# Minibinder changes against MoaE

The target is molybdenum cofactor biosynthesis protein MoaE.

Target sequence: METPSQTRYTVALGPEPLHAAALSERVRADDCGAVVTMAGVVRDTSDDGRSVTGMEYEAYREMALRELEAIAREALRRWPACNIAMAHRVGTLRVGEASVVVAVGAPHRAEAFDACEYCIDELKARVEVWKREHYADGGDPRWLENRAGHP

Starting binder: MRTEAEEATEFYSRIFKKLEAELKRAINSGDGDEERIREIIRIIKRLKRQFPRTMAAIEEEEEEEQ

This is the structural model for those sequences.
């Protein structure tokens, strides 16, 4: 089984704002009839109903990047005609800002959806980010668990 | 200039200290939120599992570059 070329995927982790449209364009190609992009966005409401003002994300950069790269390579082994871009933001995010974006270009929509879902589910399960939610009520911020595929 | 191993150790130590402080506050709050305490403990356990994996990956990379 051949290792996917690095020109078919990009992975990134950093403090800069994420732009979902830029990642969508990065995976676009003339041989790809579909582009699927998923953005995880900081919501103004926590799962327990509290009002949220922001989210802090921390990650050890080199390990997070290795895991992102591993996921992209695994996805390209299963769907070799795809182009993949994944980015995770670190630092302090306000409500409405994207913490993660996964974009996939593929020949047809079935592969695009399948590969995108694989990437985000594996990212949530394997890429170790440490997140802390901030609240409008002035209460202490809370560390939260990451959970793949579940709210 | 810090080495990669030193940077990783400082990162995990800093996060651990923050989680430990939150755990102590949750225990001392007196409201008895056992699920919150268990959640914090699960996060700490995950951090403790990840640190040696990070250190092993750093060592493997150094061996490949030699």

All structures and binding effects described here are computed, and none has been measured.

## Along the two binder helices

F11N/R42L is a far poorer predicted binder than the starting design, our baseline, and yields no reliable complex. Binder Phe11 normally rests against target Glu58, Ala59, Tyr60 and Trp130, while binder Arg42 forms a salt bridge with target Glu145. Small, polar asparagine cannot replace the ring, and leucine has no charge, so either change could be responsible.

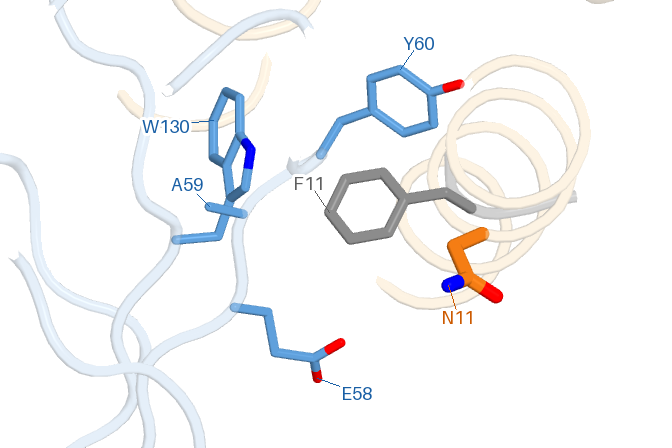
F11N overlaid on the baseline pose near Glu58, Ala59, Tyr60 and Trp130, with the old side chain gray, the new one orange and target residues blue. Only one of the repeated predictions is pictured each time, with dashes for its possible hydrogen bonds; a bond that most other predictions lack is treated as absent in the text.

F11Y/R46M scores far below the baseline, with no dependable placement. Tyrosine keeps the ring but adds a hydroxyl that may be hard to accommodate. Methionine cannot reproduce binder Arg46's salt bridge to target Glu128 or its hydrogen bond to the target's Ala125 backbone.

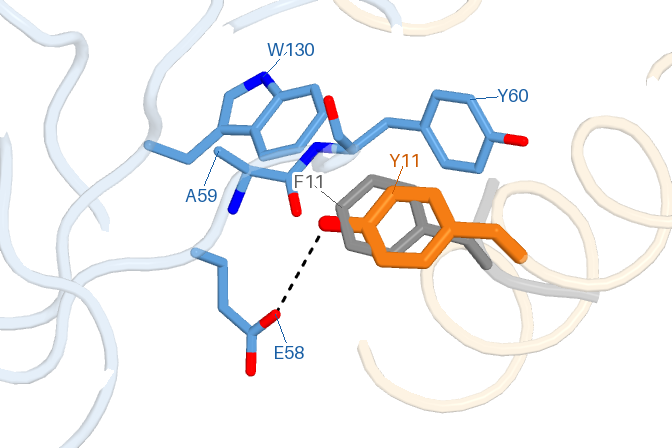
F11Y beside target Glu58, Ala59, Tyr60 and Trp130.

R36L/R53M is predicted to be severely damaging, and its position on the target is uncertain. Binder Arg36 lies against target Arg142, despite their like charges, and hydrogen bonds to the target's Trp143 backbone. Binder Arg53 pairs with target Glu67. The nonpolar replacements can supply neither polar link.

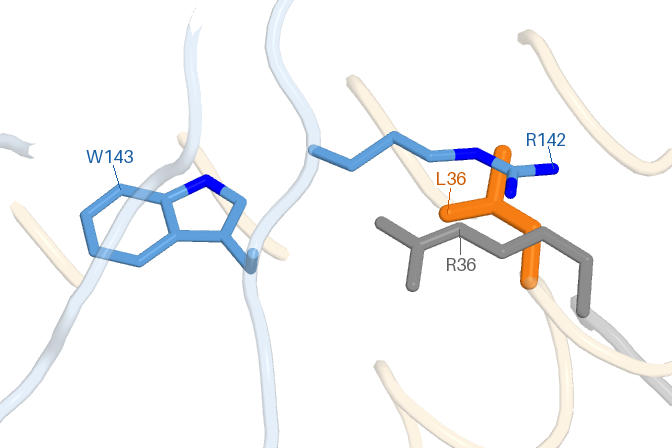
R36L overlaid on the baseline pose near target Arg142 and Trp143.

For I15L/E22W, predicted binding falls sharply and no convincing pose emerges. Binder Ile15 fits against target Glu58, Trp130 and Trp143, and binder Glu22 hydrogen bonds to that same Trp143. Leucine's different branching or tryptophan's bulk could disturb the fit.

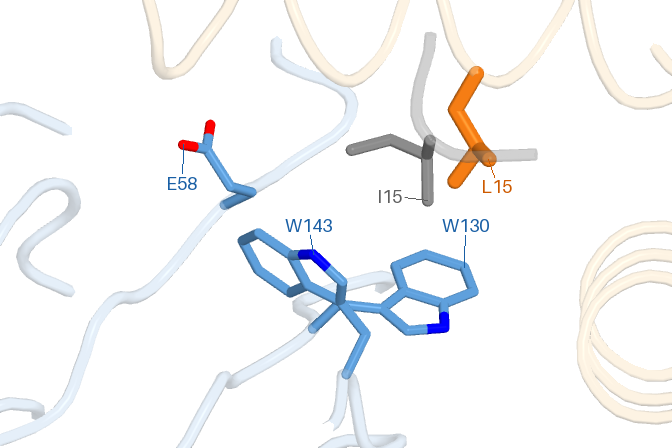
I15L beside target Glu58, Trp130 and Trp143.

R14Q/I43V also scores far below the baseline, without a trustworthy complex. Glutamine removes the charge that pairs binder Arg14 with target Glu58. Valine shortens binder Ile43, which nestles among target Trp130, Trp143, Leu144 and Glu145, and may leave a gap.

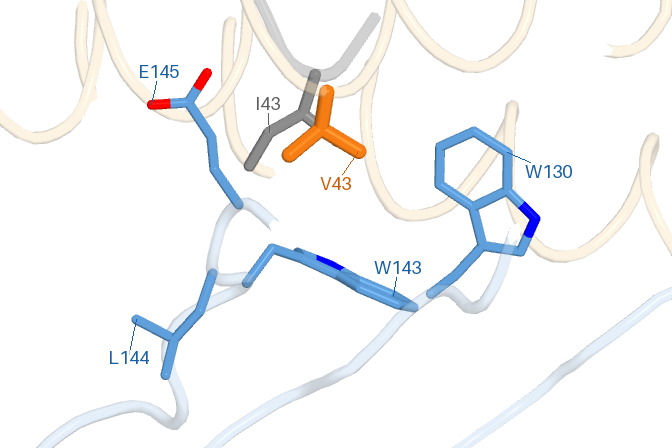
I43V overlaid on the baseline pose near target Trp130, Trp143, Leu144 and Glu145.

A8P/E39Q is predicted to diminish binding greatly, leaving the pose unresolved. Binder Ala8 touches target Tyr60 from within helix 1, which proline could distort. Glutamine should ease repulsion between binder Glu39 and target Glu145, making proline the likelier cause.

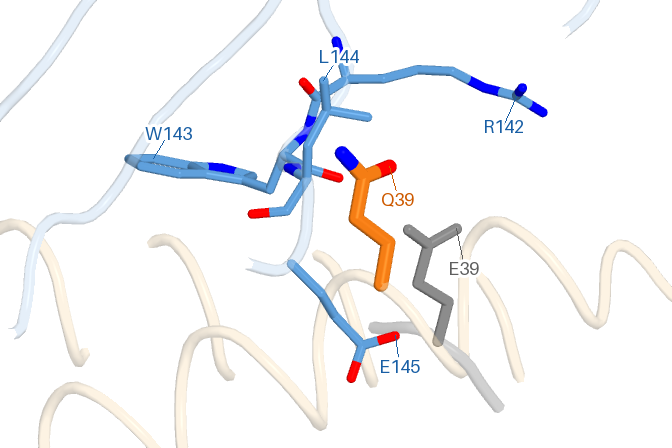
E39Q overlaid on the baseline pose near target Arg142, Trp143, Leu144 and Glu145.

## Helix 2 and the edges of the site

R46M/A57F is a poorer predicted binder. Binder Met46 still meets target Trp130 but loses arginine's links to Glu128 and Ala125. Binder Phe57 spreads over target Glu62, Met63 and Arg66, replacing alanine's backbone hydrogen bond to Arg66. Because this mutant retains a pose, the earlier F11Y/R46M result probably owes something to the tyrosine.

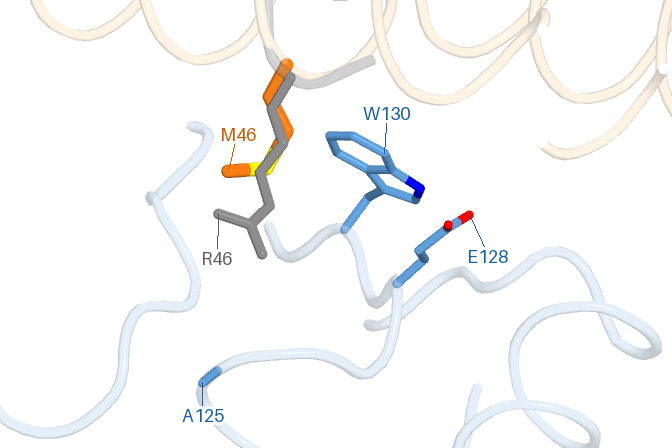
R46M beside target Ala125, Glu128 and Trp130.

E7R/R36H is predicted to boost binding and becomes the baseline. Binder Glu7 only grazed target Tyr60, whereas Arg7 reaches target Glu62 in a salt bridge. Binder His36 stays against target Arg142 without arginine's like-charge conflict, although the hydrogen bond to the Trp143 backbone goes. Binder Glu39 also gains a hydrogen bond to the target's Glu145 backbone. Both changes plausibly improve charge matching, but their contributions cannot be separated.

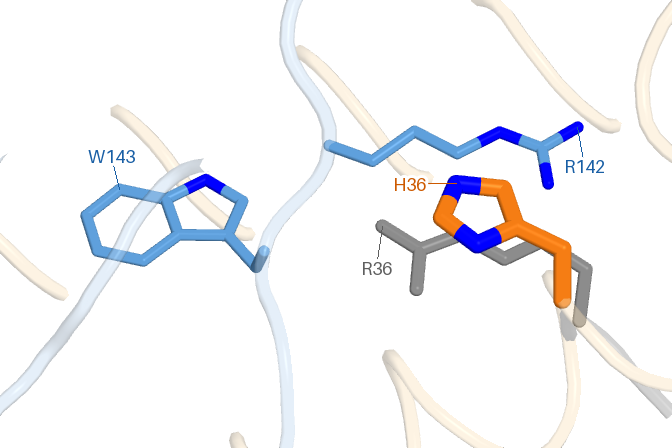
R36H beside target Arg142 and Trp143.

T54M/A57Y scores below this new baseline. Binder Met54 covers target Tyr60 and Met63, just as threonine did, while binder Tyr57 leans on target Arg66 instead of alanine's partner, Met63. Farther away, binder Ile15 loses touch with target Trp143, suggesting that the added bulk shifts the binder.

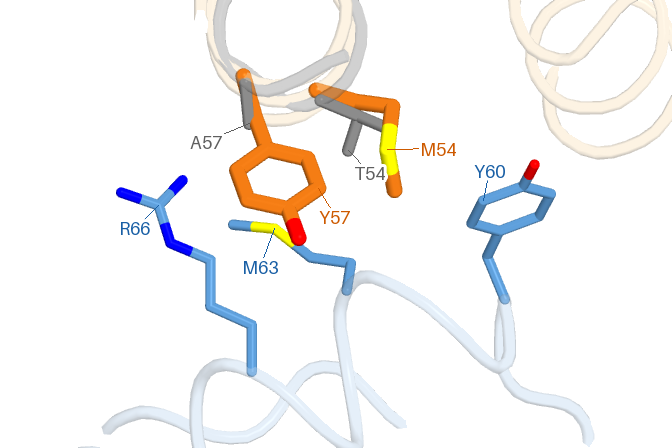
T54M and A57Y beside target Tyr60, Met63 and Arg66.

## Around target Trp130 and Trp143

I15V/E61K is predicted to diminish binding. The shorter binder Val15 keeps target Trp130 but no longer reaches Glu58 or Trp143. Binder Lys61 reverses the charge that paired glutamate with target Arg66 and now hardly meets it. Lost packing and lost attraction may both contribute.

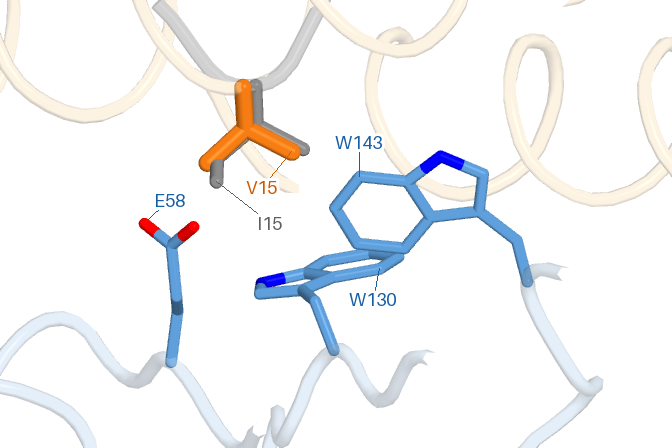
I15V beside target Glu58, Trp130 and Trp143.

E22Q/R25L is predicted to be tolerated, scoring level with the baseline, which stays. Binder Gln22 still lies against target Trp143 but drops glutamate's hydrogen bond to it. Binder Leu25 gives up arginine's salt bridge to target Asp140. These polar links appear dispensable in this setting.

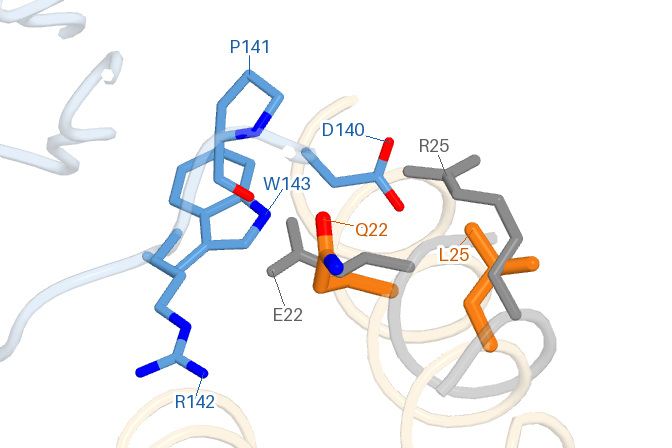
E22Q and R25L beside target Asp140, Pro141, Arg142 and Trp143.

With R7M/R46Q, the design is a poorer predicted binder. Binder Met7 loses the salt bridge to target Glu62 and merely brushes Tyr60. Binder Gln46 retains target Trp130, but exchanges the Glu128 salt bridge for a neutral hydrogen bond and releases the Ala125 backbone. A new hydrogen bond from binder Glu4 to target Tyr60 apparently cannot compensate for the lost charges.

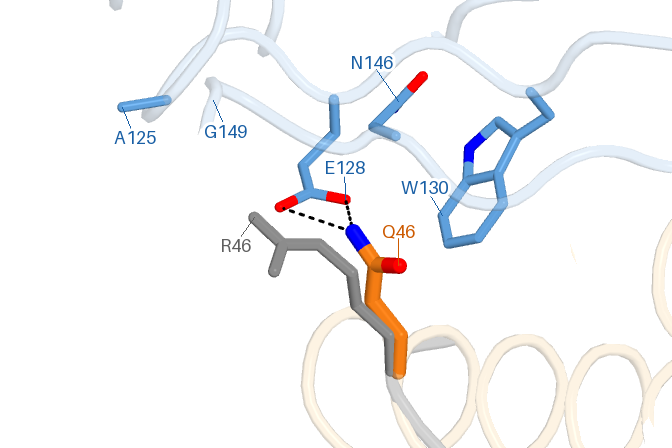
R46Q beside target Ala125, Glu128 and Trp130.

I15F/T54P is predicted to be highly damaging, and no credible binding arrangement is found. Phenylalanine may crowd the space binder Ile15 fills by the target's tryptophans. Proline may bend helix 2 where binder Thr54 meets target Tyr60 and Met63.

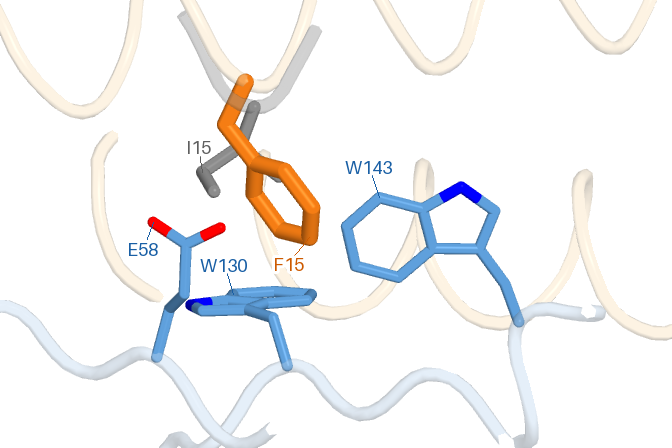
I15F overlaid on the baseline pose near target Glu58, Trp130 and Trp143.

L19F/H36Y scores below the baseline. Binder Phe19 adds target Trp130 to leucine's contact with Trp143, and binder Tyr36 keeps target Arg142 while hydrogen bonding to the Trp143 backbone. However, binder Phe11 slips off target Glu58, binder Ile15 leaves Trp143, and binder Arg46 approaches the like charge of target Arg147. The larger rings seem to gain local contacts at their neighbours' expense.

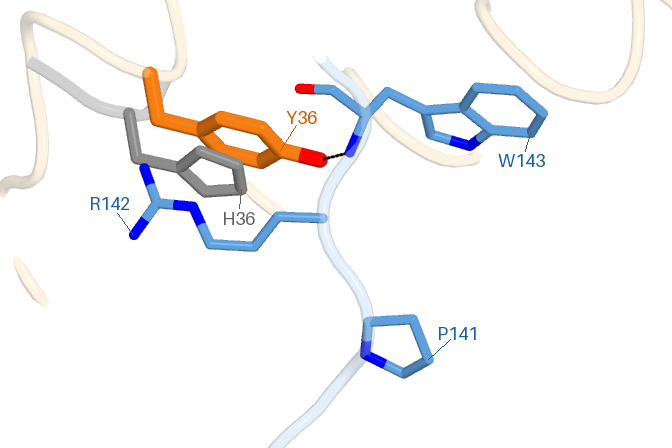
H36Y beside target Pro141, Arg142 and Trp143.

K18S/I43L is a better predicted binder and takes over as the baseline, carrying E7R/R36H with it. Binder Lys18 paired with target Glu58 but also sat near positively charged Arg132. Serine gives up both interactions, stays against target Trp143 and hydrogen bonds to it, while binder Glu22 keeps only its backbone-directed bond to that tryptophan. Binder Leu43 touches the same target residues as isoleucine: Trp130, Trp143, Leu144 and Glu145. Reduced repulsion, the new bond or leucine's shape could explain the gain.

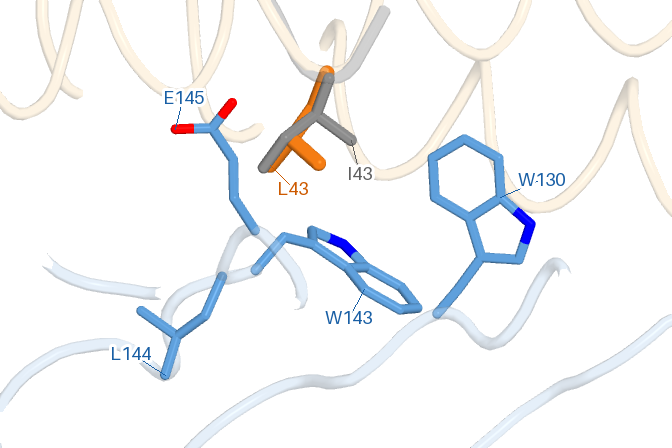
I43L beside target Trp130, Trp143, Leu144 and Glu145.

## The target's Asp140–Glu145 loop and its neighbours

E39S/Q50F leaves predicted binding essentially unchanged and is not adopted. Binder Ser39 hydrogen bonds to target Glu145 without glutamate's repulsion, but loses packing against Leu144 and Glu145. Binder Phe50 adds target Trp130 to glutamine's contact with Glu128. Elsewhere, binder Arg46 regains the target's Ala125 backbone while binder Arg7 loses target Glu62, so gains and losses may cancel.

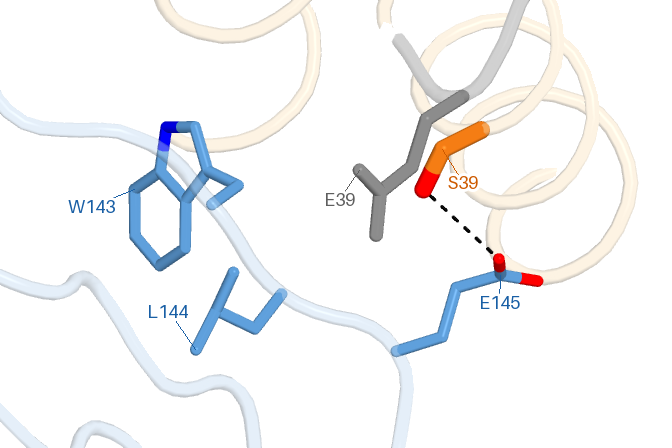
E39S beside target Trp143, Leu144 and Glu145.

E22M/R25M is predicted to diminish binding sharply. Binder Met22 keeps target Arg142 but cannot hydrogen bond to the Trp143 backbone. Binder Met25 escapes repulsion from target Arg132 but forfeits the Asp140 salt bridge. Binder Arg46 gains a bond to the target's Val129 backbone, yet binder Asp33, Glu39 and Leu43 lose target Arg142, Leu144 and Trp130, respectively. Since E22Q/R25L was tolerated, a polar residue at 22 may matter more than charge at 25, although the baselines differ.

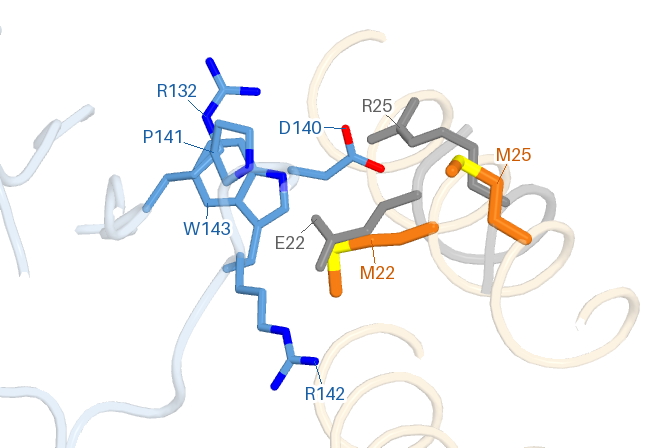
E22M and R25M beside target Arg132, Asp140, Arg142 and Trp143.

L19F/A57P scores far below the baseline and has no well-defined pose. Binder Leu19 ordinarily contacts target Trp143, and binder Ala57 contacts target Met63. Phe19 still allowed a pose alongside H36Y, so proline disrupting helix 2 is the stronger suspect.

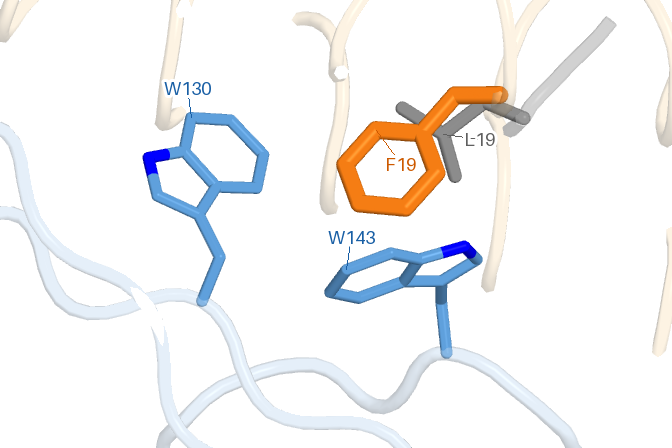
L19F overlaid on the baseline pose near target Trp130 and Trp143.

## The whole interface

The best design is E7R/K18S/R36H/I43L, a far better predicted binder than the start, with a confidently modelled interface.

Final binder: MRTEAERATEFYSRIFKSLEAELKRAINSGDGDEEHIREIIRLIKRLKRQFPRTMAAIEEEEEEEQ

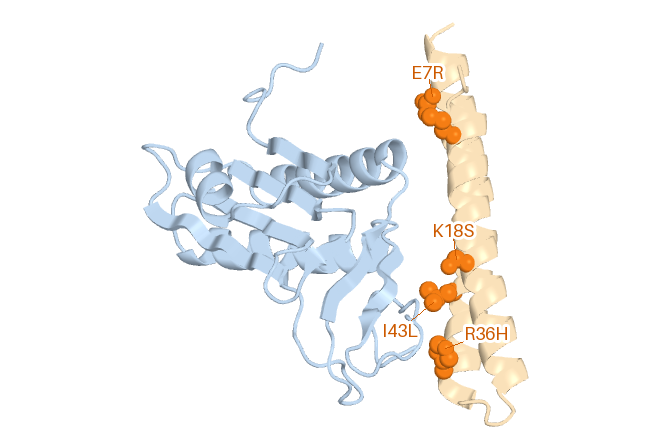
The final complex, with the target pale blue, the binder pale orange and side chains that differ from the start as orange spheres.

Since every mutant pairs two changes, preferences at single positions remain inferences. The predictions favor a closely fitted nonpolar surface over target Tyr60, Trp130 and Trp143. On the binder, this means phenylalanine at 11, isoleucine at 15, leucine at 19, 43 and 47, and compact Ala8, Thr54 and Ala57 toward target Tyr60 and Met63.

Around that surface, they favor complementary charges: binder Arg7, Arg14 and Arg42 facing target Glu62, Glu58 and Glu145, and binder Asp33 and Glu61 facing target Arg142 and Arg66. Beside the target's Arg142 and Trp143, the preferred binder residues are serine at 18, a polar side chain at 22 and histidine at 36. Arginine is worth keeping at 46, although it only packs against target Trp130 in the final model.

The predictions argue against prolines within the helices, aromatic bulk at binder positions 19 and 57, reshaping Phe11 or Ile15, and making 22 and 25 nonpolar together. Extra contacts appear worthwhile only when the existing fit against the target's tryptophans survives.